User: The target is a lysozyme inhibitor LprI-like N-terminal domain-containing protein from Burkholderiales.

Target sequence: MSGFYRAAAMIAACVLGVSNALAQTPAASGATVPVCDHTCLHALNQQMSQLYRAELARTQGTIGERRLIHAQNLWRRYTNADCMFRLGPQRTGGPDWVTQEDSCLAAHVQRRITALQGFDDCRRHGDCPAIGPVWGGGAP

Starting minibinder: MPRRYYSRFFRENYDELRRYFPGARDPDDLLARAARAYDRGEFPLPDETDDPDDYNELMRALYEYLDDR

Computed backbone of the complex, before any changes:
């Protein structure tokens, strides 16, 4: 319940206060990675889910479909375990622990988005690598 | 003692989560079964069509429980 509409509200508020929000610009240019809270992570998850479901549809009924499902499930488990290792126990963390977890997960999701986009790109251009031209095709 | 997030999470989401452990009789039993399955590497994953945010919340709750044991 608590995530979707805040992103839209932030966009509208940013339009009204853009000049006073210059921290967006200097922080982005000088900082390494912006904090990604729950709303930010949710948006990345939606993008990843759209790309993943598109690839599932393209591989439907082939061995590639099942292999992609398995790979995505393992990636999700790895991602959560990696972040828990990096952050340590929540009970010993500070008030920022939840946001730090969201940011750690978001970094993983961004990399997964890039990987999933690669499948779509090579098909769109007709230049999928010969090494794995059929991971979604199921032939022979 | 303050109520832990995992106890509240598993109670509030019991009907949805019991699909993965249909033998569970109550939320505390479900949580114990989930933790044992996780320890063995047999923890069922949500359907790939489920919202990834739901998976992350489930794992946050489960890890809180595992840290408390």
């Amino acid at each position: 319940m608590s995530g979707f509409y805040r992103a839209a509200a932030m966009i509208a508020a940013c339009v009204l206060g853009v000049s006073n929000a210059l921290a967006q610009t200097p922080a982005a240019s000088g900082a390494t990675v912006p904090v990604c809270d729950h709303t930010c992570l949710h948006a990345l998850n939606q993008q990843m889910s759209q790309l993943y479901r598109a690839e599932l549809a393209r591989t439907q009924g082939t061995i590639g479909e099942r292999r992609l499902i398995h790979a995505q499930n393992l990636w999700r488990r790895y991602t959560n375990a990696d972040c828990m290792f990096r952050l340590g126990p929540q009970r010993t963390g500070g008030p920022d622990w939840v946001t730090q977890e969201d940011s750690c997960l978001a970094a993983h999701v961004q990399r997964r988005i890039t990987a999933l986009q690669g499948f779509d790109d090579c098909r769109r251009h007709g230049d999928c690598p010969a090494i794995g031209p059929v991971w979604g095709g199921g032939a022979p | 003692m303050p109520r832990r997030y995992y106890s509240r999470f598993f109670r509030e989401n019991y009907d949805e989560l019991r699909r993965y452990f249909p033998g569970a009789r109550d939320p505390d039993d479900l949580l114990a079964r989930a933790a044992r399955a996780y320890d063995r590497g047999e923890f069922p994953l949500p359907d790939e069509t489920d919202d990834p945010d739901d998976y992350n919340e489930l794992m946050r709750a489960l890890y809180e429980y595992l840290d408390d044991r």

All structures and outcomes here come from computational prediction, with nothing measured.

What is the net effect of T49→D on binding?

Model: A large predicted loss. The binder's loop residue T49 has no steady target contact, yet with aspartate no reliable complex emerges. Another charge may unsettle this already acidic loop.

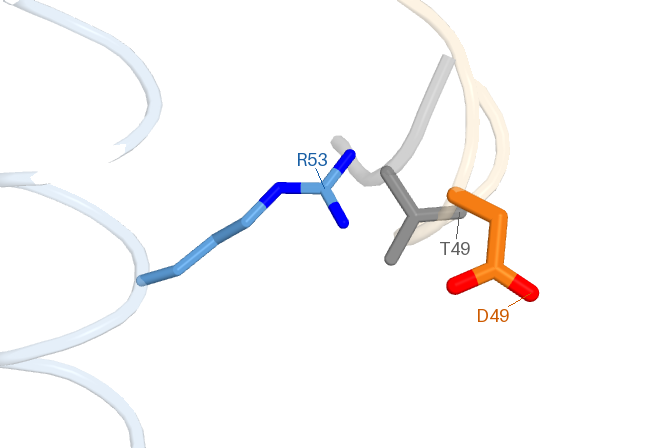
T49→D overlaid on the earlier pose near target R53, with the old side chain gray, the new one orange and target residues blue. Here and below, any dashes link polar atoms that lie close in one sampled model; the text goes by what most predictions agree on, which may be fewer bonds.

User: Does T49→I enhance binding?

Model: Yes, in the prediction, and this becomes the working design. Isoleucine only grazes target R76. Branched like threonine but hydrophobic, it may help by shaping the loop.

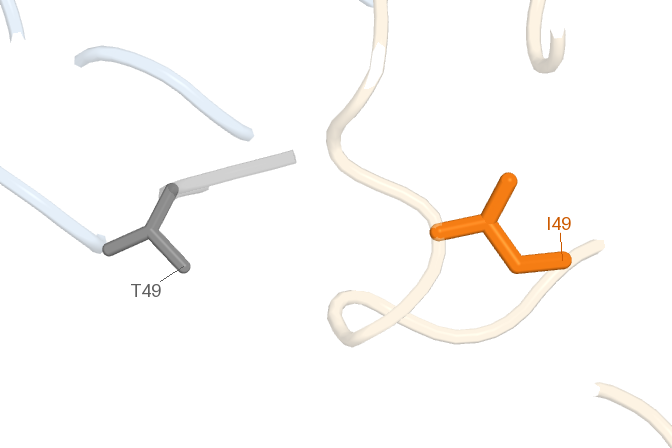
T49→I, with the old binder overlaid on the new pose and no target residue close enough to draw.

User: True or false: M59→H would outperform the working design.

Model: False, it is predicted to do far worse. M59, in the binder's third helix, rests against target N80. With a rigid, polar imidazole there, the model finds no convincing pose.

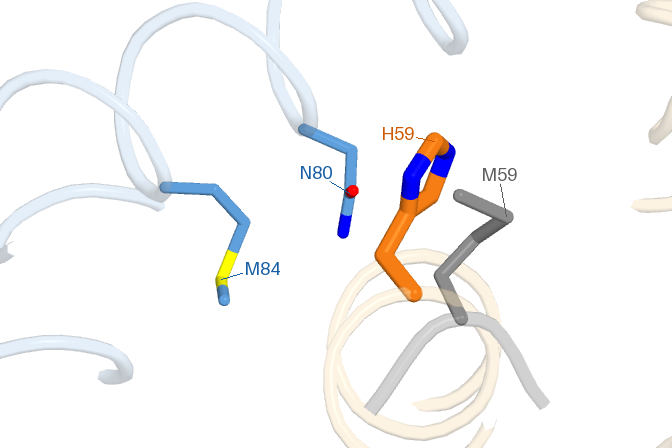
M59→H overlaid on the earlier pose, beside target N80 and M84.

User: Does M59→F weaken or strengthen the association?

Model: It sharply weakens the modelled association, again leaving the pose uncertain. Phenylalanine is hydrophobic like methionine, so the fit against target N80 probably depends on a slim, flexible chain.

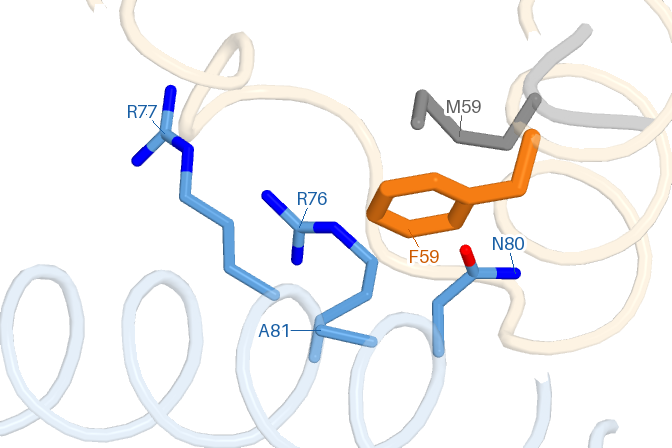
M59→F overlaid on the earlier pose, with target R76, R77, N80 and A81.

User: Thinking about D47→W/Y55→W/N56→A. Worth it?

Model: Probably not; predicted binding falls steeply, with no dependable pose. In the working design, loop residue D47 forms a salt bridge with target R77. In the third helix, Y55 lies against target R76, R77 and N80, and N56 hydrogen-bonds to N80. Any of the three substitutions could be responsible.

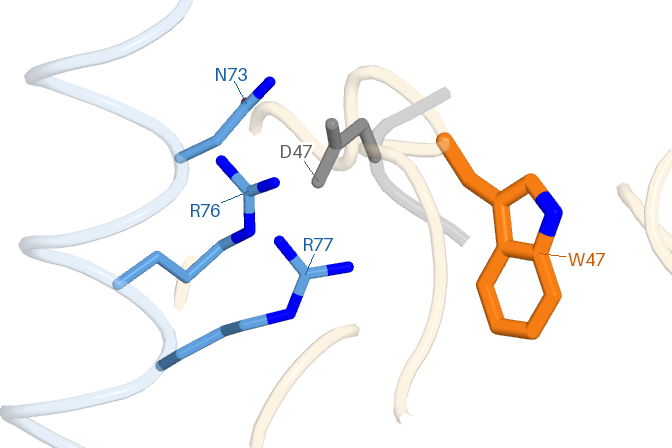
D47→W overlaid on the earlier pose, near target N73, R76 and R77.

User: What does D47→E alone do to binding?

Model: Essentially nothing in the prediction, so D47 stays. The longer glutamate gives up the salt bridge to target R77 but hydrogen-bonds to target N73. Binder F43 also reaches target L74, and the binder's D50 backbone bonds to target R76, which may compensate.

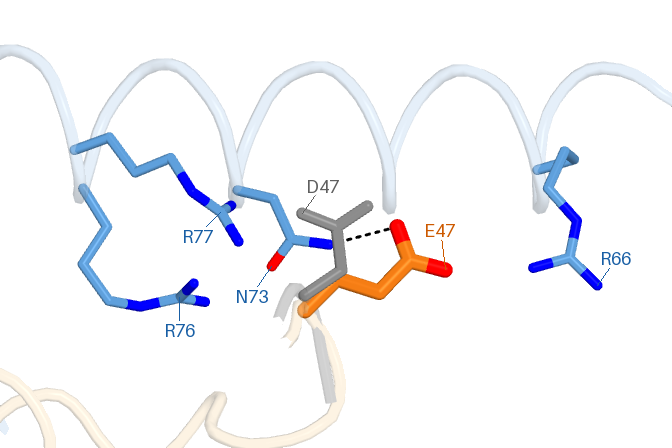
D47→E among target R66, N73, R76 and R77.

User: Does F43→Y improve binding?

Model: Yes, a gain is predicted, and Y43 joins I49 in the working design. Both rings sit against target R77 from the binder's loop. The hydroxyl may suit that polar setting, though no new hydrogen bond appears.

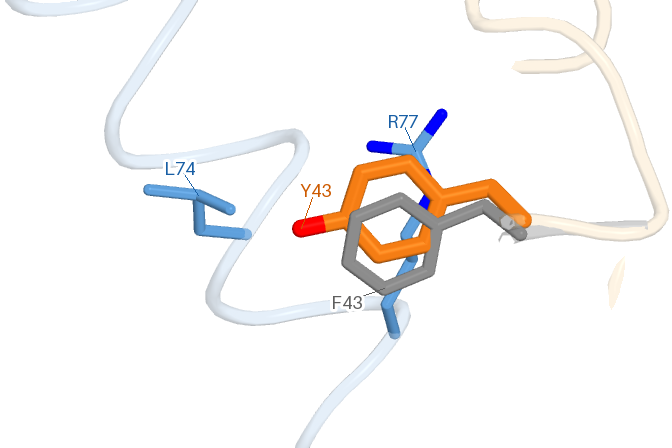
F43→Y beside target L74 and R77.

User: True or false: Y43→T would beat the working design.

Model: False, it is expected to underperform. The smaller threonine still meets target R77, and the binder's backbone at 47 and 49 gains hydrogen bonds to target R76. However, binder D53 stops packing against target N45, and binder Y55 leaves R77.

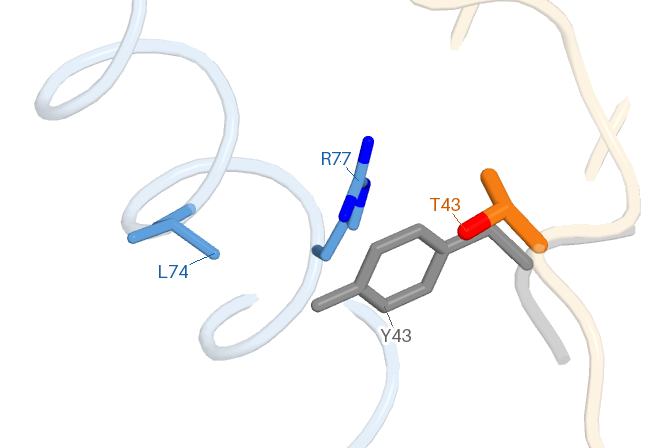
Y43→T beside target L74 and R77.

User: Does D47→S strengthen or weaken the association?

Model: It greatly weakens it in the model. Serine loses the salt bridge and only brushes target N73 and R77, although binder I49 gains a backbone bond to R76. Since glutamate is tolerated, negative charge near these arginines may matter more than the particular bridge.

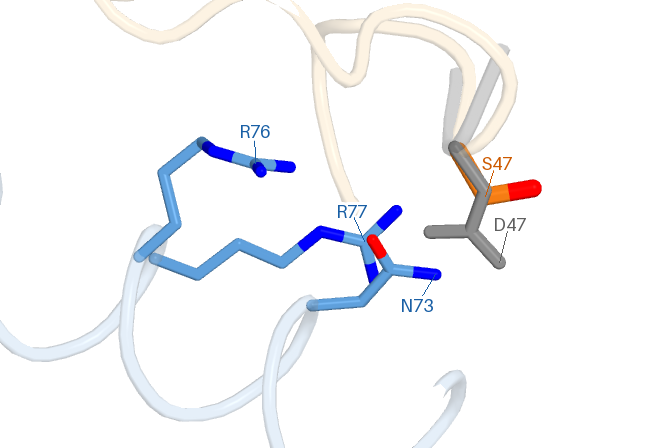
D47→S with target N73, R76 and R77.

User: Is I49→L/Y55→K/E64→Y worth making?

Model: Probably not; a large drop is predicted, and no credible pose is found. Binder I49 and third-helix E64 only skim target R76 and Q90, respectively. Replacing Y55 puts a positive charge where a ring lay against two target arginines, a plausible cause that this variant cannot isolate.

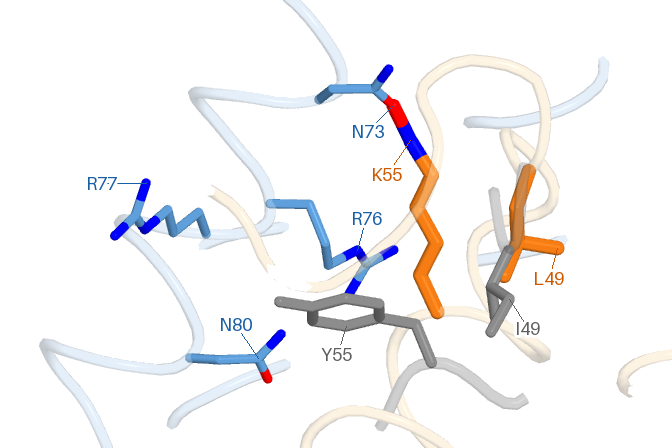
Y55→K and I49→L with target N73, R76, R77 and N80.

User: What is the net effect of P27→A?

Model: A predicted loss. Neither residue makes steady target contact from the binder's second helix, but binder Y55 loses its contact with target R77. The effect is presumably indirect, perhaps through proline's rigidity.

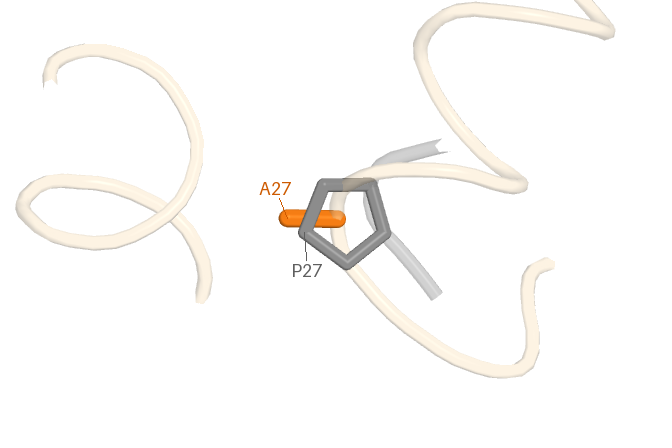
P27→A, with no target residue close enough to draw.

User: Does R4→Q/D53→S/Y63→K enhance binding?

Model: No, predicted binding is much reduced, and the binder has no settled placement. R4, in its first helix, has no steady contact to lose. In its third, D53 hydrogen-bonds to target H42 and N45, and Y63 covers target M84. A short serine and a charged lysine may suit those sites poorly, but their effects cannot be separated.

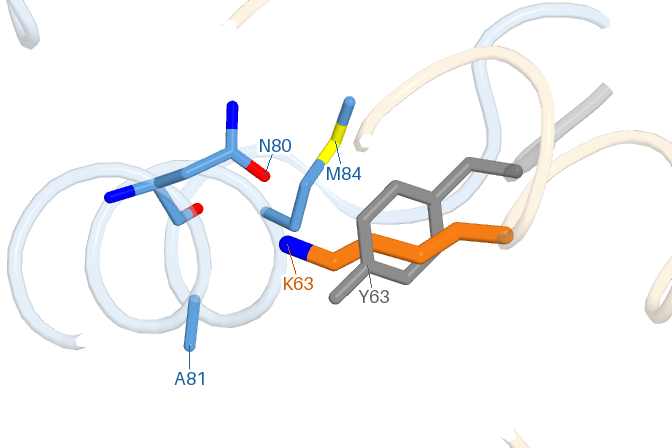
Y63→K overlaid on the earlier pose, near target N80, A81 and M84.

User: True or false: R60→Q would outperform the working design.

Model: False, it is predicted to fall far behind, without a trustworthy pose. From the binder's third helix, R60 leans on target W97 and forms salt bridges with E101 and D102. Shorter, neutral glutamine cannot supply that charge pairing, which likely anchors the helix.

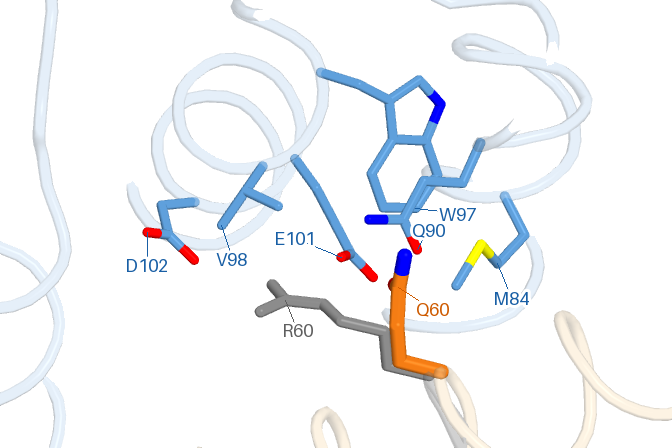
R60→Q overlaid on the earlier pose, with target M84, Q90, W97, V98, E101 and D102.

User: Does D47→I weaken or strengthen the association?

Model: It weakens the computed association considerably. Isoleucine keeps neither of aspartate's contacts with target N73 and R77. Binder Y55 and R60 also lose their packing against target R77 and W97, respectively. This again suggests that position 47 needs an acid.

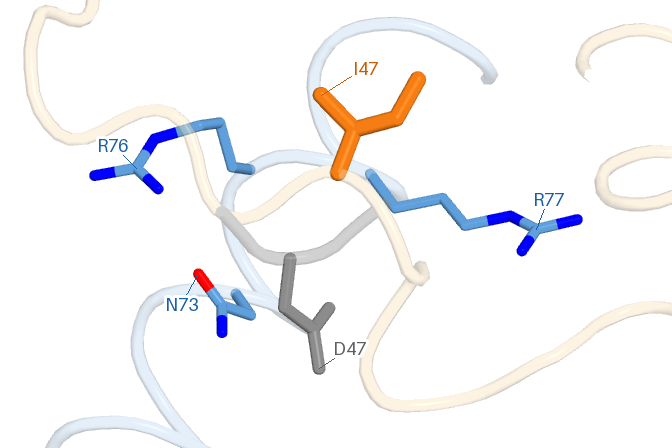
D47→I with target N73, R76 and R77.

User: Thinking about D50→S/D53→S/D68→P. Worth it?

Model: Probably not; binding is expected to drop sharply, and no reliable pose remains. Binder D50, in the loop, and D68, ending the third helix, lightly touch target R76 and R91, respectively, while D53 bonds to target H42 and N45. Three negative charges go and a helix-disrupting proline arrives, so the cause is unclear.

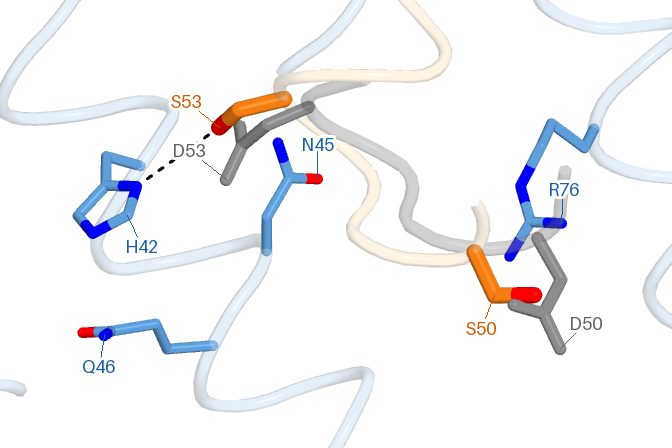
D53→S and D50→S with target H42, N45, Q46 and R76.

User: What is the net effect of I49→M?

Model: A large predicted loss. A backbone hydrogen bond replaces isoleucine's glancing contact with target R76, while binder Y55 loses target R77. These contacts hardly explain so big a drop. The loop may prefer branching close to the backbone, as in threonine and isoleucine.

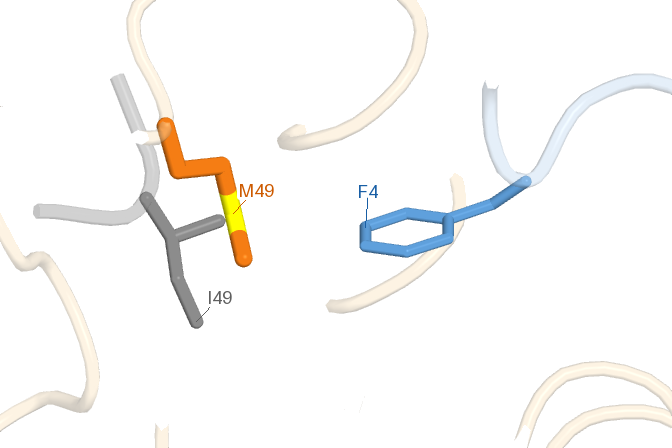
I49→M with target F4.

User: Does Y43→T/P46→V/P52→N enhance binding?

Model: Yes, it is predicted to, and all three are kept. N52, in the binder's third helix, retains proline's packing against target N45 and M48, and adds a hydrogen bond to R76. T43 now hydrogen-bonds to target R77, and the light loop contact at 46 shifts from R77 to R76.

As with Y43→T alone, binder I49 gains a backbone bond to R76, while D53 and Y55 lose packing against target N45 and R77, respectively. That single substitution loses ground, so the gain appears to need V46, N52 or both.

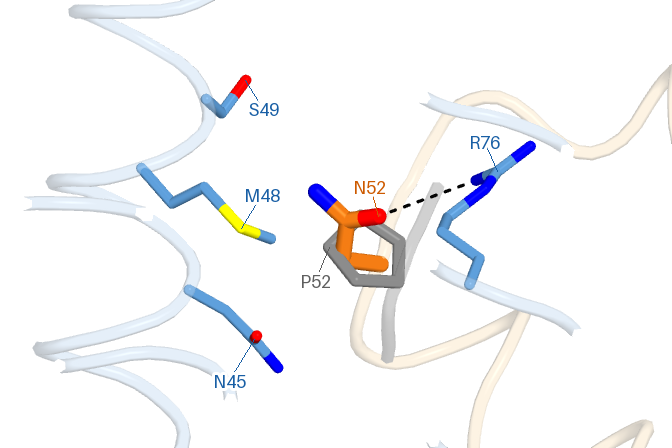
P52→N with target N45, M48, S49 and R76.

User: Which design is best overall, and what does this target want?

Model: The last variant, F43→T/P46→V/T49→I/P52→N relative to the start, has a confidently modelled interface and far better predicted binding.

Final sequence: MPRRYYSRFFRENYDELRRYFPGARDPDDLLARAARAYDRGETPLVDEIDDNDDYNELMRALYEYLDDR

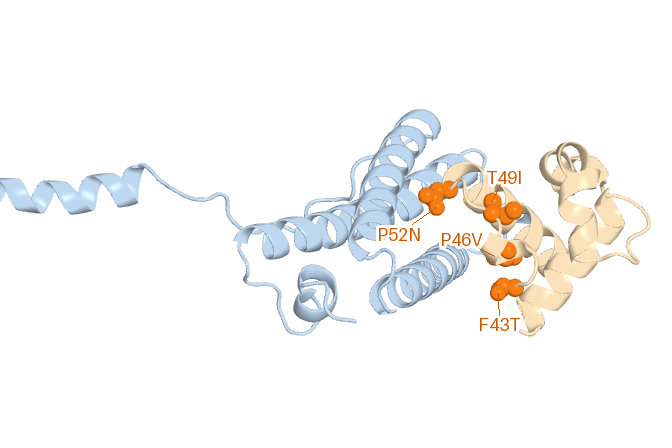
The final complex, with the target pale blue, the binder pale orange and side chains that differ from the start as orange spheres.

The predictions favor a binder helix with arginine at 60 against target E101 and D102, and flexible methionine at 59 against N80. They also favor keeping binder D53 at target H42 and N45, Y55 at R76, N56 near N45 and L105, and Y63 at M84, although these four are only changed in combinations.

Around target N73, R76 and R77, they favor an acid at binder position 47 and isoleucine at 49. Position 43 depends on context: tyrosine on its own, or threonine alongside V46 and N52, with hydrogen bonds to both arginines.

They disfavor rings at 59, neutral residues at 47 or 60, aspartate or methionine at 49, and alanine in place of P27. An extra hydrogen bond is no guarantee, since the backbone bond from 49 to target R76 appears in both better and worse variants.